The target was a helix-turn-helix DNA binding domain protein from Bongovirus.

Target sequence: MITKRELLTIQDNAPLLTVVERELVSSHIEAIDHIHKLEMAVSLIRTAAKKCAEGNYMAATAAIERVPHITQYLTI

Starting antibody Fv, with heavy chain (HC) and light chain (LC) each numbered sequentially: VH: QVQLVQSGAEVKKPGASVKVSCKAFGYTFTSYDIHWVRQAPGQGLEWVGWINPYSGETNYAQKFQGRVTMTRDTSISTAYMELSRLRSDDTAVYYCARFDLSRFRLDIWGQGTMVTVSS VL: DIQMTQSPSSVSASVGDRVTIACRASESVEIFVNWYQQRPGKAPQLLIYAAKLLHSGVPSRFSGSGSGTDFTLTINSLQPEDFATYYCQQNVLTPWTFGGGTKLEIK

Backbone model:
């Protein structure tokens, strides 16, 4: 699978790309960034659920409150 | 150029207070939390706390609660950390660092401020 | 508080070697481990965030892996500039805590 680093390298050579190719590369980089942010959000939710199950409601609340800070930067 | 520039080294006696400044350049100061991390000579890194420069809200490690005060002046894009009732084991380099909330990382660090506490 | 335990505390290696540094959390931190590099007399610099994601401008010879409690930083084909101290850090729960550091020295 092509990595974000490889896509950024392609983008740095943008004068060699067609308009369509530049748009596709940019869109793919954005999609990879969204996937990583979703992974972080899911991990925070899992942490909150674990802390809640342990009865540590302060830690659970602290973890879940971080989720909107990650998701607010997602663009669809 | 995005950077954080800290105030110069300080030498203090036990019982005194120190106030370290951290000036931001090249980005919107109020959009990123500022964290403070210290490092005693030859030792590792220790988190002290953070300040939200927009709201002024702070969060301190329990170890420093009651002795540390973090403030900011948004008109000059500067954060401050004041540590009171100094003792010899507070001798350390104090760093400020910018926190990127969307990726949960300290991505830009100041150069550090050496604070020496000696009798 | 979540303790972060790094091993080894120091390692001696040659340019071109592959080095692996381990970090263990006292409880699950999911993917919320960052790695920092600190050269002598300099501030720490971010290398890796979210366990495996390279910070902008970091060479591809650096990689991170792990989730939960066990994490590794790997440096493939060491360069002269890589001789420094490396710290892991958890940022899932306050207080944020750092590992004790791993000093990478030239052999």
């Amino acid at each position: 699978m092509i990595t974000k680093r490889e896509l950024l390298t392609i983008q740095d050579n943008a004068p060699l790309l067609t308009v369509v190719e530049r748009e596709l590369v940019s869109s793919h980089i954005e999609a990879i960034d969204h996937i990583h942010k979703l992974e972080m959000a899911v991990s925070l939710i899992r942490t909150a659920a674990k802390k809640c199950a342990e009865g540590n409601y302060m830690a659970a609340t602290a973890a879940i409150e971080r989720v909107p800070h990650i998701t607010q930067y997602l663009t669809i | 150029q995005v950077q954080l520039v800290q105030s110069g080294a300080e030498v203090k006696k036990p019982g005194a207070s120190v106030k370290v400044s951290c000036k931001a350049f090249g980005y919107t100061f109020t959009s990123y939390d500022i964290h403070w991390v210290r490092q005693a000579p030859g030792q590792g890194l220790e988190w002290v706390g953070w300040i939200n420069p927009y709201s002024g809200e702070t969060n301190y490690a329990q170890k420093f609660q009651g002795r540390v005060t973090m403030t900011r002046d948004t008109s000059i894009s500067t954060a401050y950390m004041e540590l009171s009732r100094l003792r010899s084991d507070d001798t350390a380099v104090y760093y400020c660092a910018r926190f990127d909330l969307s990726r949960f990382r300290l991505d830009i660090w100041g150069q550090g401020t050496m604070v020496t506490v000696s009798s | 508080d979540i303790q972060m335990t790094q091993s080894p505390s120091s390692v001696s290696a040659s340019v071109g070697d592959r080095v692996t540094i381990a970090c263990r959390a006292s409880e699950s931190v999911e993917i919320f481990v960052n790695w920092y590099q600190q050269r002598p007399g300099k501030a720490p610099q971010l290398l890796i965030y979210a366990a495996k994601l390279l910070h902008s401008g970091v060479p591809s010879r650096f990689s991170g892996s792990g989730s939960g409690t066990d994490f590794t930083l790997t440096i493939n084909s060491l360069q002269p500039e890589d001789f420094a101290t490396y710290y892991c850090q958890q940022n899932v729960l306050t207080p944020w805590t750092f590992g004790g550091g791993t000093k990478l020295e030239i052999k």

All structures and binding effects described here were predicted by computation, and none was measured.

## Mutant 1: LC I31N

Put simply, LC I31N made the antibody stick less tightly in the prediction. LC Ile31, in CDR-L1, had rested against target Met40 and Ser43, whereas the mutant could not be placed with confidence. A polar amide was probably a poor partner for methionine. The starting design remained the current lead.

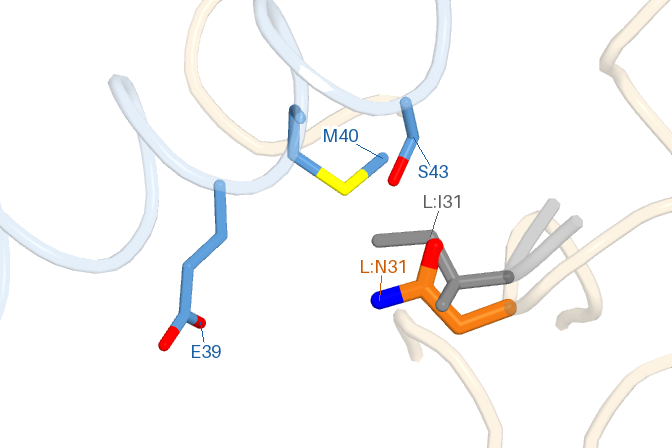
LC I31N, with the old side chain in gray, the new one in orange, and target Glu39, Met40 and Ser43 in blue. These views use one predicted model apiece and draw its polar contacts as dashes; the description keeps to bonds found in a majority of the models.

## Mutant 2: LC E30Q/L93I

LC E30Q/L93I probably loosened binding, according to the model. In CDR-L1, LC Glu30 had touched target Ser43 and formed a salt bridge with Arg46, while LC Leu93 in CDR-L3 had lain against target Lys51. No reliable complex emerged. Neutralizing the glutamate was a plausible cause, but neither substitution was tested alone, and both were dropped.

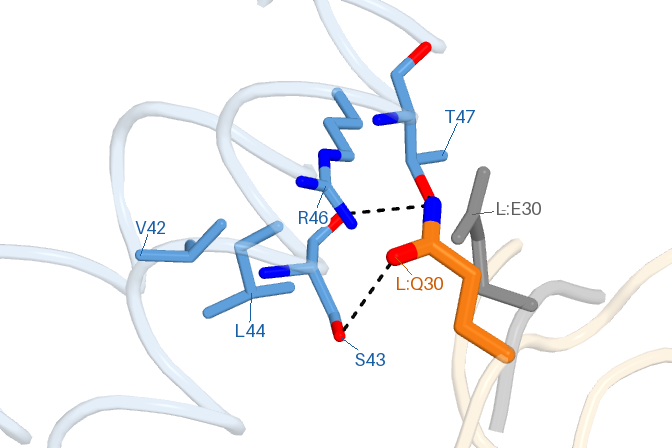
LC E30Q near target Ser43, Arg46 and Thr47.

## Mutant 3: HC S102E/F104M

HC S102E/F104M was a large gain for predicted binding. In CDR-H3, HC Glu102 kept the serine's contact with target Tyr73 and added a salt bridge to Lys37. HC Met104 retained the phenylalanine's contacts with target Arg66 and Ile70 but exchanged Met40 for Leu44. Between them, HC Arg103 lost both its salt bridge to target Asp33 and its proximity to the like-charged Lys4.

Flexible methionine may have fitted this helical surface better than a rigid ring, although the result did not apportion the credit. The mutant became the current lead.

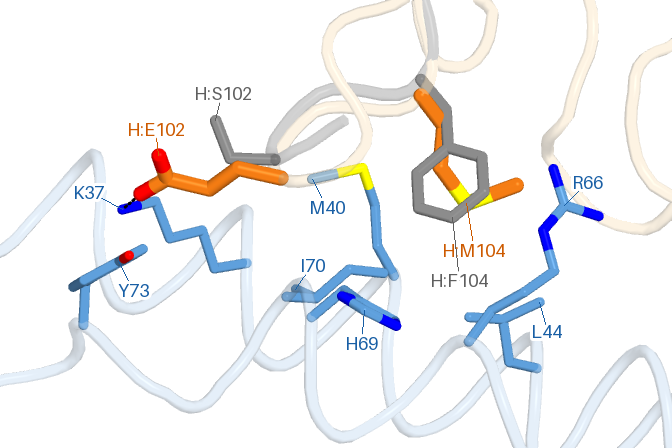
HC S102E/F104M with target Lys37, Met40, Leu44, Arg66, Ile70 and Tyr73.

## Mutant 4: LC E30H/L93Q

For LC E30H/L93Q, computed affinity was far lower than that of the current lead, and the binding geometry was uncertain. Histidine removed the negative charge facing target Arg46, and glutamine replaced the nonpolar side chain beside target Lys51. Either could have contributed, and neither was kept.

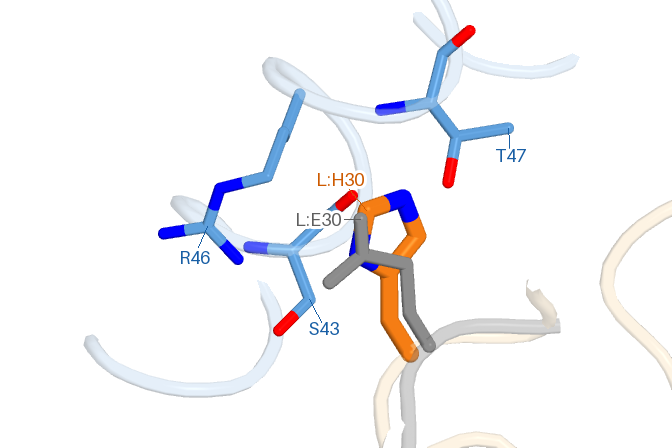
LC E30H, overlaid on the earlier design's pose, with target Ser43, Arg46 and Thr47.

## Mutant 5: LC I31N/N91Y

When LC I31N/N91Y was applied, predicted binding fell sharply. In the current lead, LC Ile31 touched target Glu39, Met40 and Ser43, and LC Asn91 in CDR-L3 made a backbone hydrogen bond with target Arg66. The mutant gave no dependable arrangement and was discarded. Because I31N had already been unfavorable alone, the effect of the bulky tyrosine remained unclear.

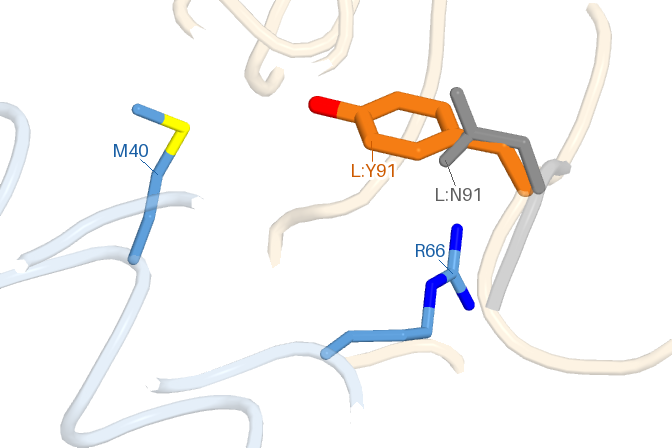
LC N91Y, overlaid on the earlier design's pose, with target Met40 and Arg66.

## Mutant 6: HC M104W/LC E30D

Against the target, HC M104W/LC E30D performed far worse than the current lead in the model, which could not settle on a complex. Tryptophan may have been too large for the methionine's place among target Leu44, Arg66 and Ile70. Aspartate preserved the charge of LC Glu30 but, being shorter, may have reached target Arg46 poorly. The pair was rejected.

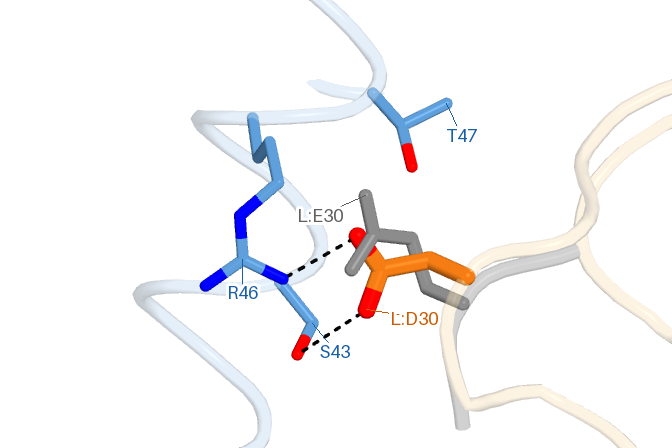
LC E30D with target Ser43, Arg46 and Thr47.

## Mutant 7: HC L101G

In simple terms, HC L101G was predicted to make the antibody stick more tightly. HC Leu101 had leaned on target His69, whereas glycine only grazed His69 and Ile70. The contacts did not explain the gain, although glycine's backbone freedom might have let CDR-H3 settle more comfortably. The substitution joined the current lead.

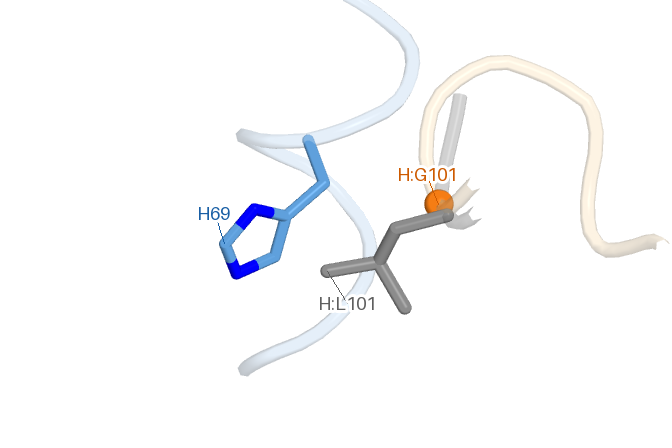
HC L101G beside target His69.

## Mutant 8: LC F32L/W96F

LC F32L/W96F was expected to leave the antibody binding more tightly. In CDR-L1, LC Leu32 met target Met40, Ser43 and Leu44, just as phenylalanine had. In CDR-L3, LC Phe96 packed against target Arg66, which tryptophan had scarcely reached. Elsewhere, HC Arg103 gained contact with target Met40 and LC Leu93 with target Thr47, while HC Met104 lost target Arg66.

The smaller hydrophobic side chains may together have allowed a closer fit. Both were carried into the current lead.

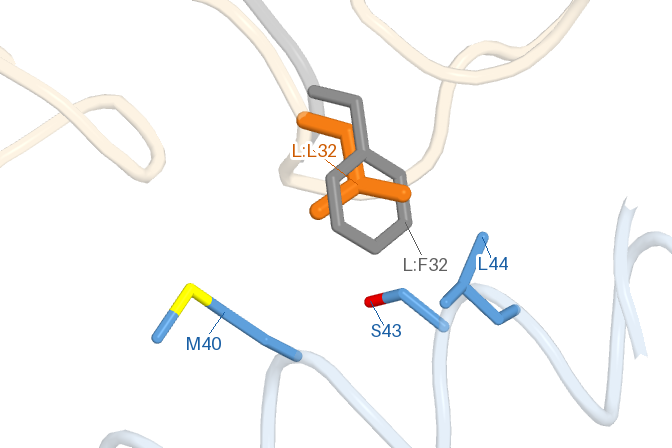
LC F32L with target Met40, Ser43 and Leu44.

## Mutant 9: LC E30L/I31Y

LC E30L/I31Y was a large loss for predicted binding and yielded no trustworthy placement. Leucine could not reproduce the salt bridge from LC Glu30 to target Arg46, and tyrosine may have crowded target Glu39 and Met40, where LC Ile31 had fitted. The current lead was retained.

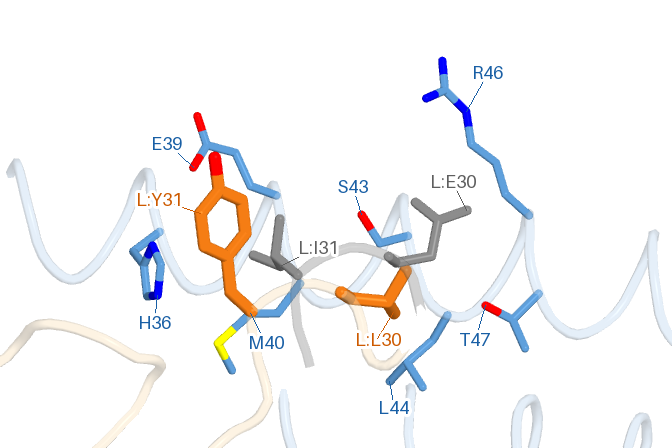
LC E30L/I31Y with target Glu39, Met40, Ser43 and Arg46.

## Mutant 10: LC V92I

For LC V92I, modelled affinity was similar to that of the current lead. LC Val92 in CDR-L3 touched target Thr47 and made a backbone hydrogen bond with Arg66. Isoleucine preserved both and also reached target Ser43 and Leu44. There appeared to be room for the extra carbon but no clear benefit, and valine stayed.

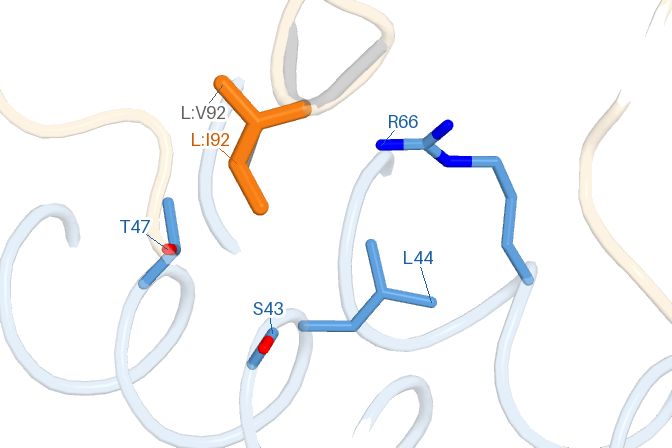
LC V92I with target Ser43, Leu44, Thr47 and Arg66.

## Mutant 11: HC E102P/LC L32F

With HC E102P/LC L32F applied, computed binding dropped steeply. HC Pro102 still touched target Tyr73 but lost Lys37, while LC Phe32 contacted the same residues as leucine. Among other shifts, HC Arg103 lost target Met40 and LC Leu93 lost target Thr47, contacts gained in mutant 8. Proline may have constrained CDR-H3, and the restored ring may have undone some of the earlier fit. Neither was kept.

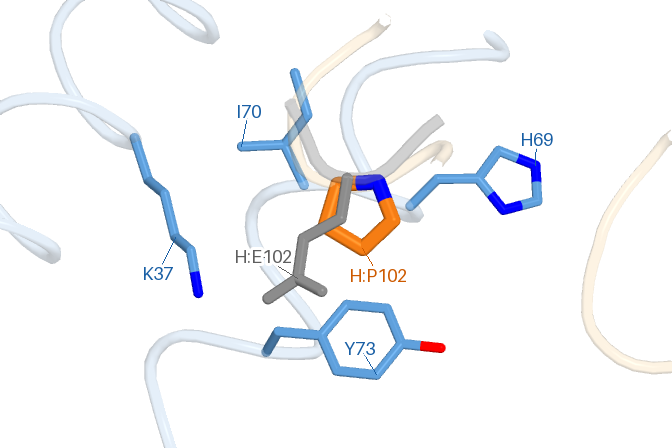
HC E102P with target Lys37, His69, Ile70 and Tyr73.

## Mutant 12: LC K52T

Against the target, LC K52T was predicted to perform on par with the current lead. LC Lys52 in CDR-L2 had formed a salt bridge with target Glu39, whereas threonine made no persistent contact. The bridge apparently contributed little, as can happen when pairing charges barely repays the cost of removing their water. Lysine was retained.

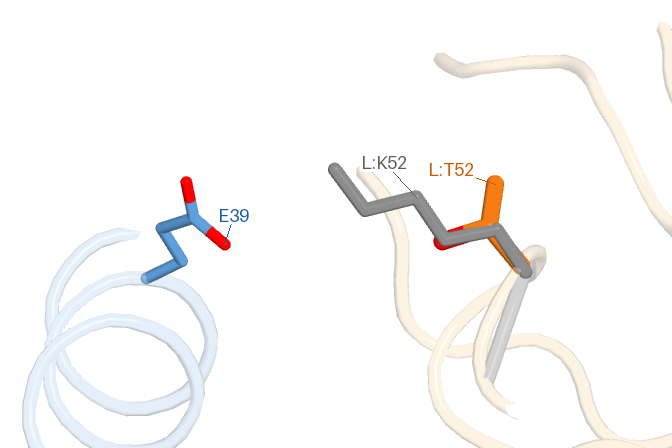
LC K52T with target Glu39.

## Mutant 13: HC E102Y/LC I31Q

Put simply, HC E102Y/LC I31Q weakened the predicted hold on the target. HC Tyr102 replaced the salt bridge to target Lys37 with a hydrogen bond, kept Tyr73 and added Ile70. LC Gln31 kept target Met40, lost Glu39 and hydrogen-bonded to Ser43. HC Arg103 lost its contact with target Met40 and the salt bridge to Asp33 that it had regained in the current lead.

The new hydrogen bonds may not have compensated for these losses or for a polar group beside target Met40. The mutant was set aside.

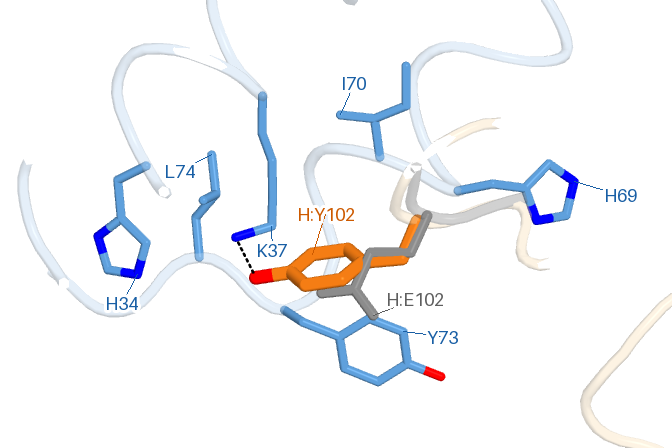
HC E102Y with target His34, Lys37, Ile70 and Tyr73.

## Mutant 14: HC E102Y/LC F96E

HC E102Y/LC F96E probably left the antibody binding much less tightly, by the model's estimate. HC Tyr102 lay against target Lys37, Ile70 and Tyr73 without a salt bridge. LC Glu96 formed one with target Arg66, but LC Val92 lost its backbone hydrogen bond to that arginine, and HC Glu57 approached the like-charged target Glu65.

The larger loss than in mutant 13, which shared E102Y, suggested that an aromatic ring suited target Arg66 better than an opposing charge here. The current lead stood.

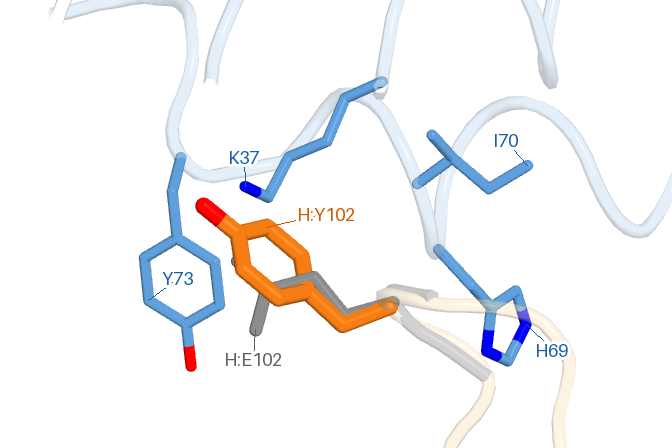
HC E102Y with target Lys37, His69, Ile70 and Tyr73.

## Mutant 15: LC S28D

LC S28D was binding-neutral in the prediction. LC Ser28 in CDR-L1 had only brushed target Lys50. Aspartate formed a salt bridge with that lysine, and LC Glu30 gained one as well. Competition from water may have offset these attractions, and the substitution was not adopted.

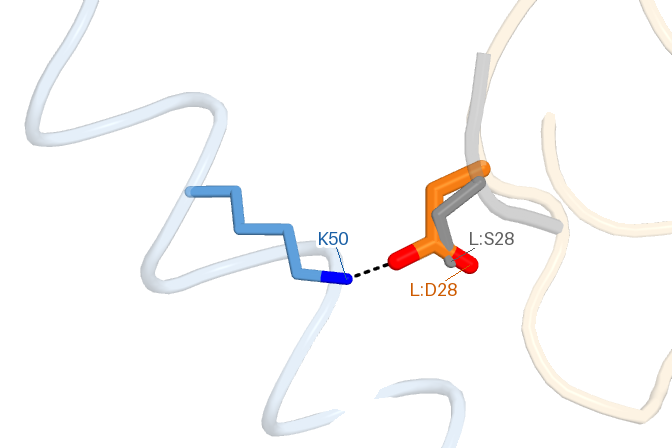
LC S28D with target Lys50.

## Mutant 16: LC S28Q

For LC S28Q, predicted affinity was close to that of the current lead. Glutamine, like serine, made only glancing contact with target Lys50. The position seemed indifferent among the polar side chains tried, and serine remained.

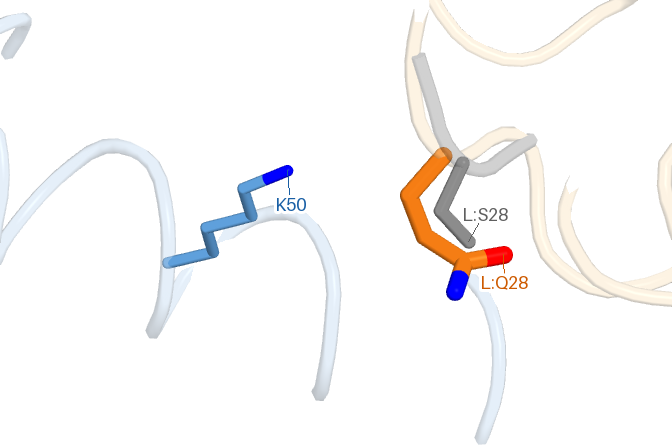
LC S28Q with target Lys50.

## Mutant 17: HC R103Y

When HC R103Y was introduced, modelled binding stayed flat. HC Arg103 had formed a salt bridge with target Asp33 and touched Met40, but also lay near the positive Lys37. Tyrosine hydrogen-bonded to target Asp33 and packed against both Asp33 and Lys37. Relief of repulsion may have balanced the lost attractions. Arginine was kept.

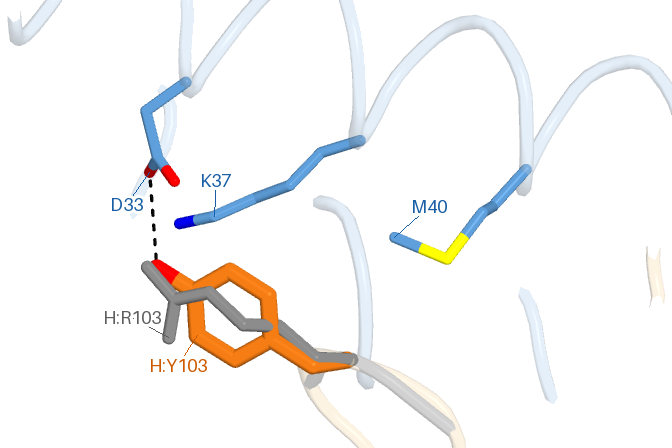
HC R103Y with target Asp33, Lys37 and Met40.

## Mutant 18: HC E102S

Against the target, HC E102S performed about as well as the current lead in the prediction. Serine kept target Tyr73 but gave up Lys37, against which HC Arg103 now packed. This reversion suggested that the salt bridge was dispensable and that F104M had supplied much of the gain in mutant 3, although the background had since changed. Glutamate stayed.

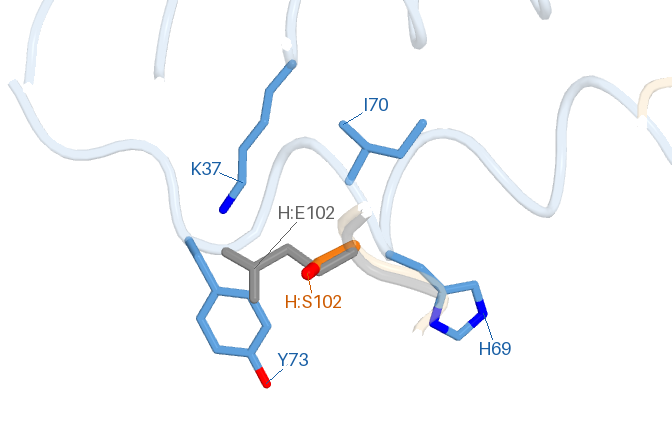
HC E102S with target Lys37, His69, Ile70 and Tyr73.

## What the predictions favored

The best design was mutant 8, which carried HC L101G/S102E/F104M and LC F32L/W96F. It was predicted to bind far better than the starting antibody, with a confidently modelled interface.

Final sequence: VH: QVQLVQSGAEVKKPGASVKVSCKAFGYTFTSYDIHWVRQAPGQGLEWVGWINPYSGETNYAQKFQGRVTMTRDTSISTAYMELSRLRSDDTAVYYCARFDGERMRLDIWGQGTMVTVSS VL: DIQMTQSPSSVSASVGDRVTIACRASESVEILVNWYQQRPGKAPQLLIYAAKLLHSGVPSRFSGSGSGTDFTLTINSLQPEDFATYYCQQNVLTPFTFGGGTKLEIK

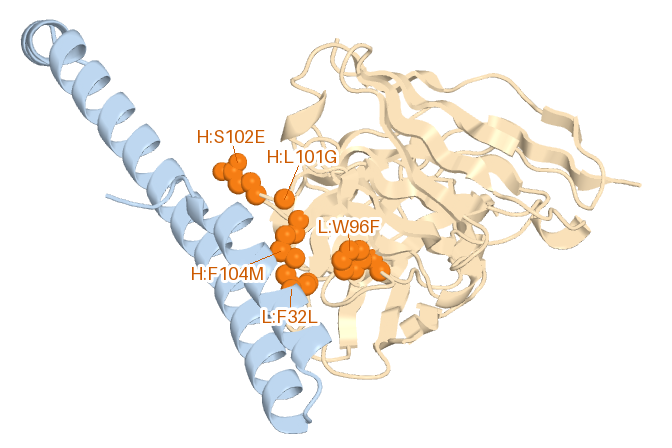
The final complex, with the target in pale blue, the antibody in pale orange and the side chains that differ from the start as orange spheres.

The predictions favored medium-sized hydrophobic side chains against the helical surface around target Met40, Leu44 and Ile70, supplied by LC Ile31, LC Leu32 and HC Met104. Target Arg66 was best served by the ring of LC Phe96 and backbone hydrogen bonds with LC Asn91 and Val92. Glycine was preferred to leucine at HC position 101. Every mutant that replaced LC Glu30, opposite target Arg46, or LC Leu93, beside target Lys51, fared worse, although neither was changed alone.

The salt bridges explored at LC positions 28 and 52 and HC positions 102 and 103 made little difference individually. The predictions argued most directly against polar asparagine at LC position 31. On the weaker evidence of paired substitutions, they also discouraged glutamine or tyrosine there, large rings at LC position 32 and HC position 104, proline or tyrosine at HC position 102, and an acidic side chain at LC position 96.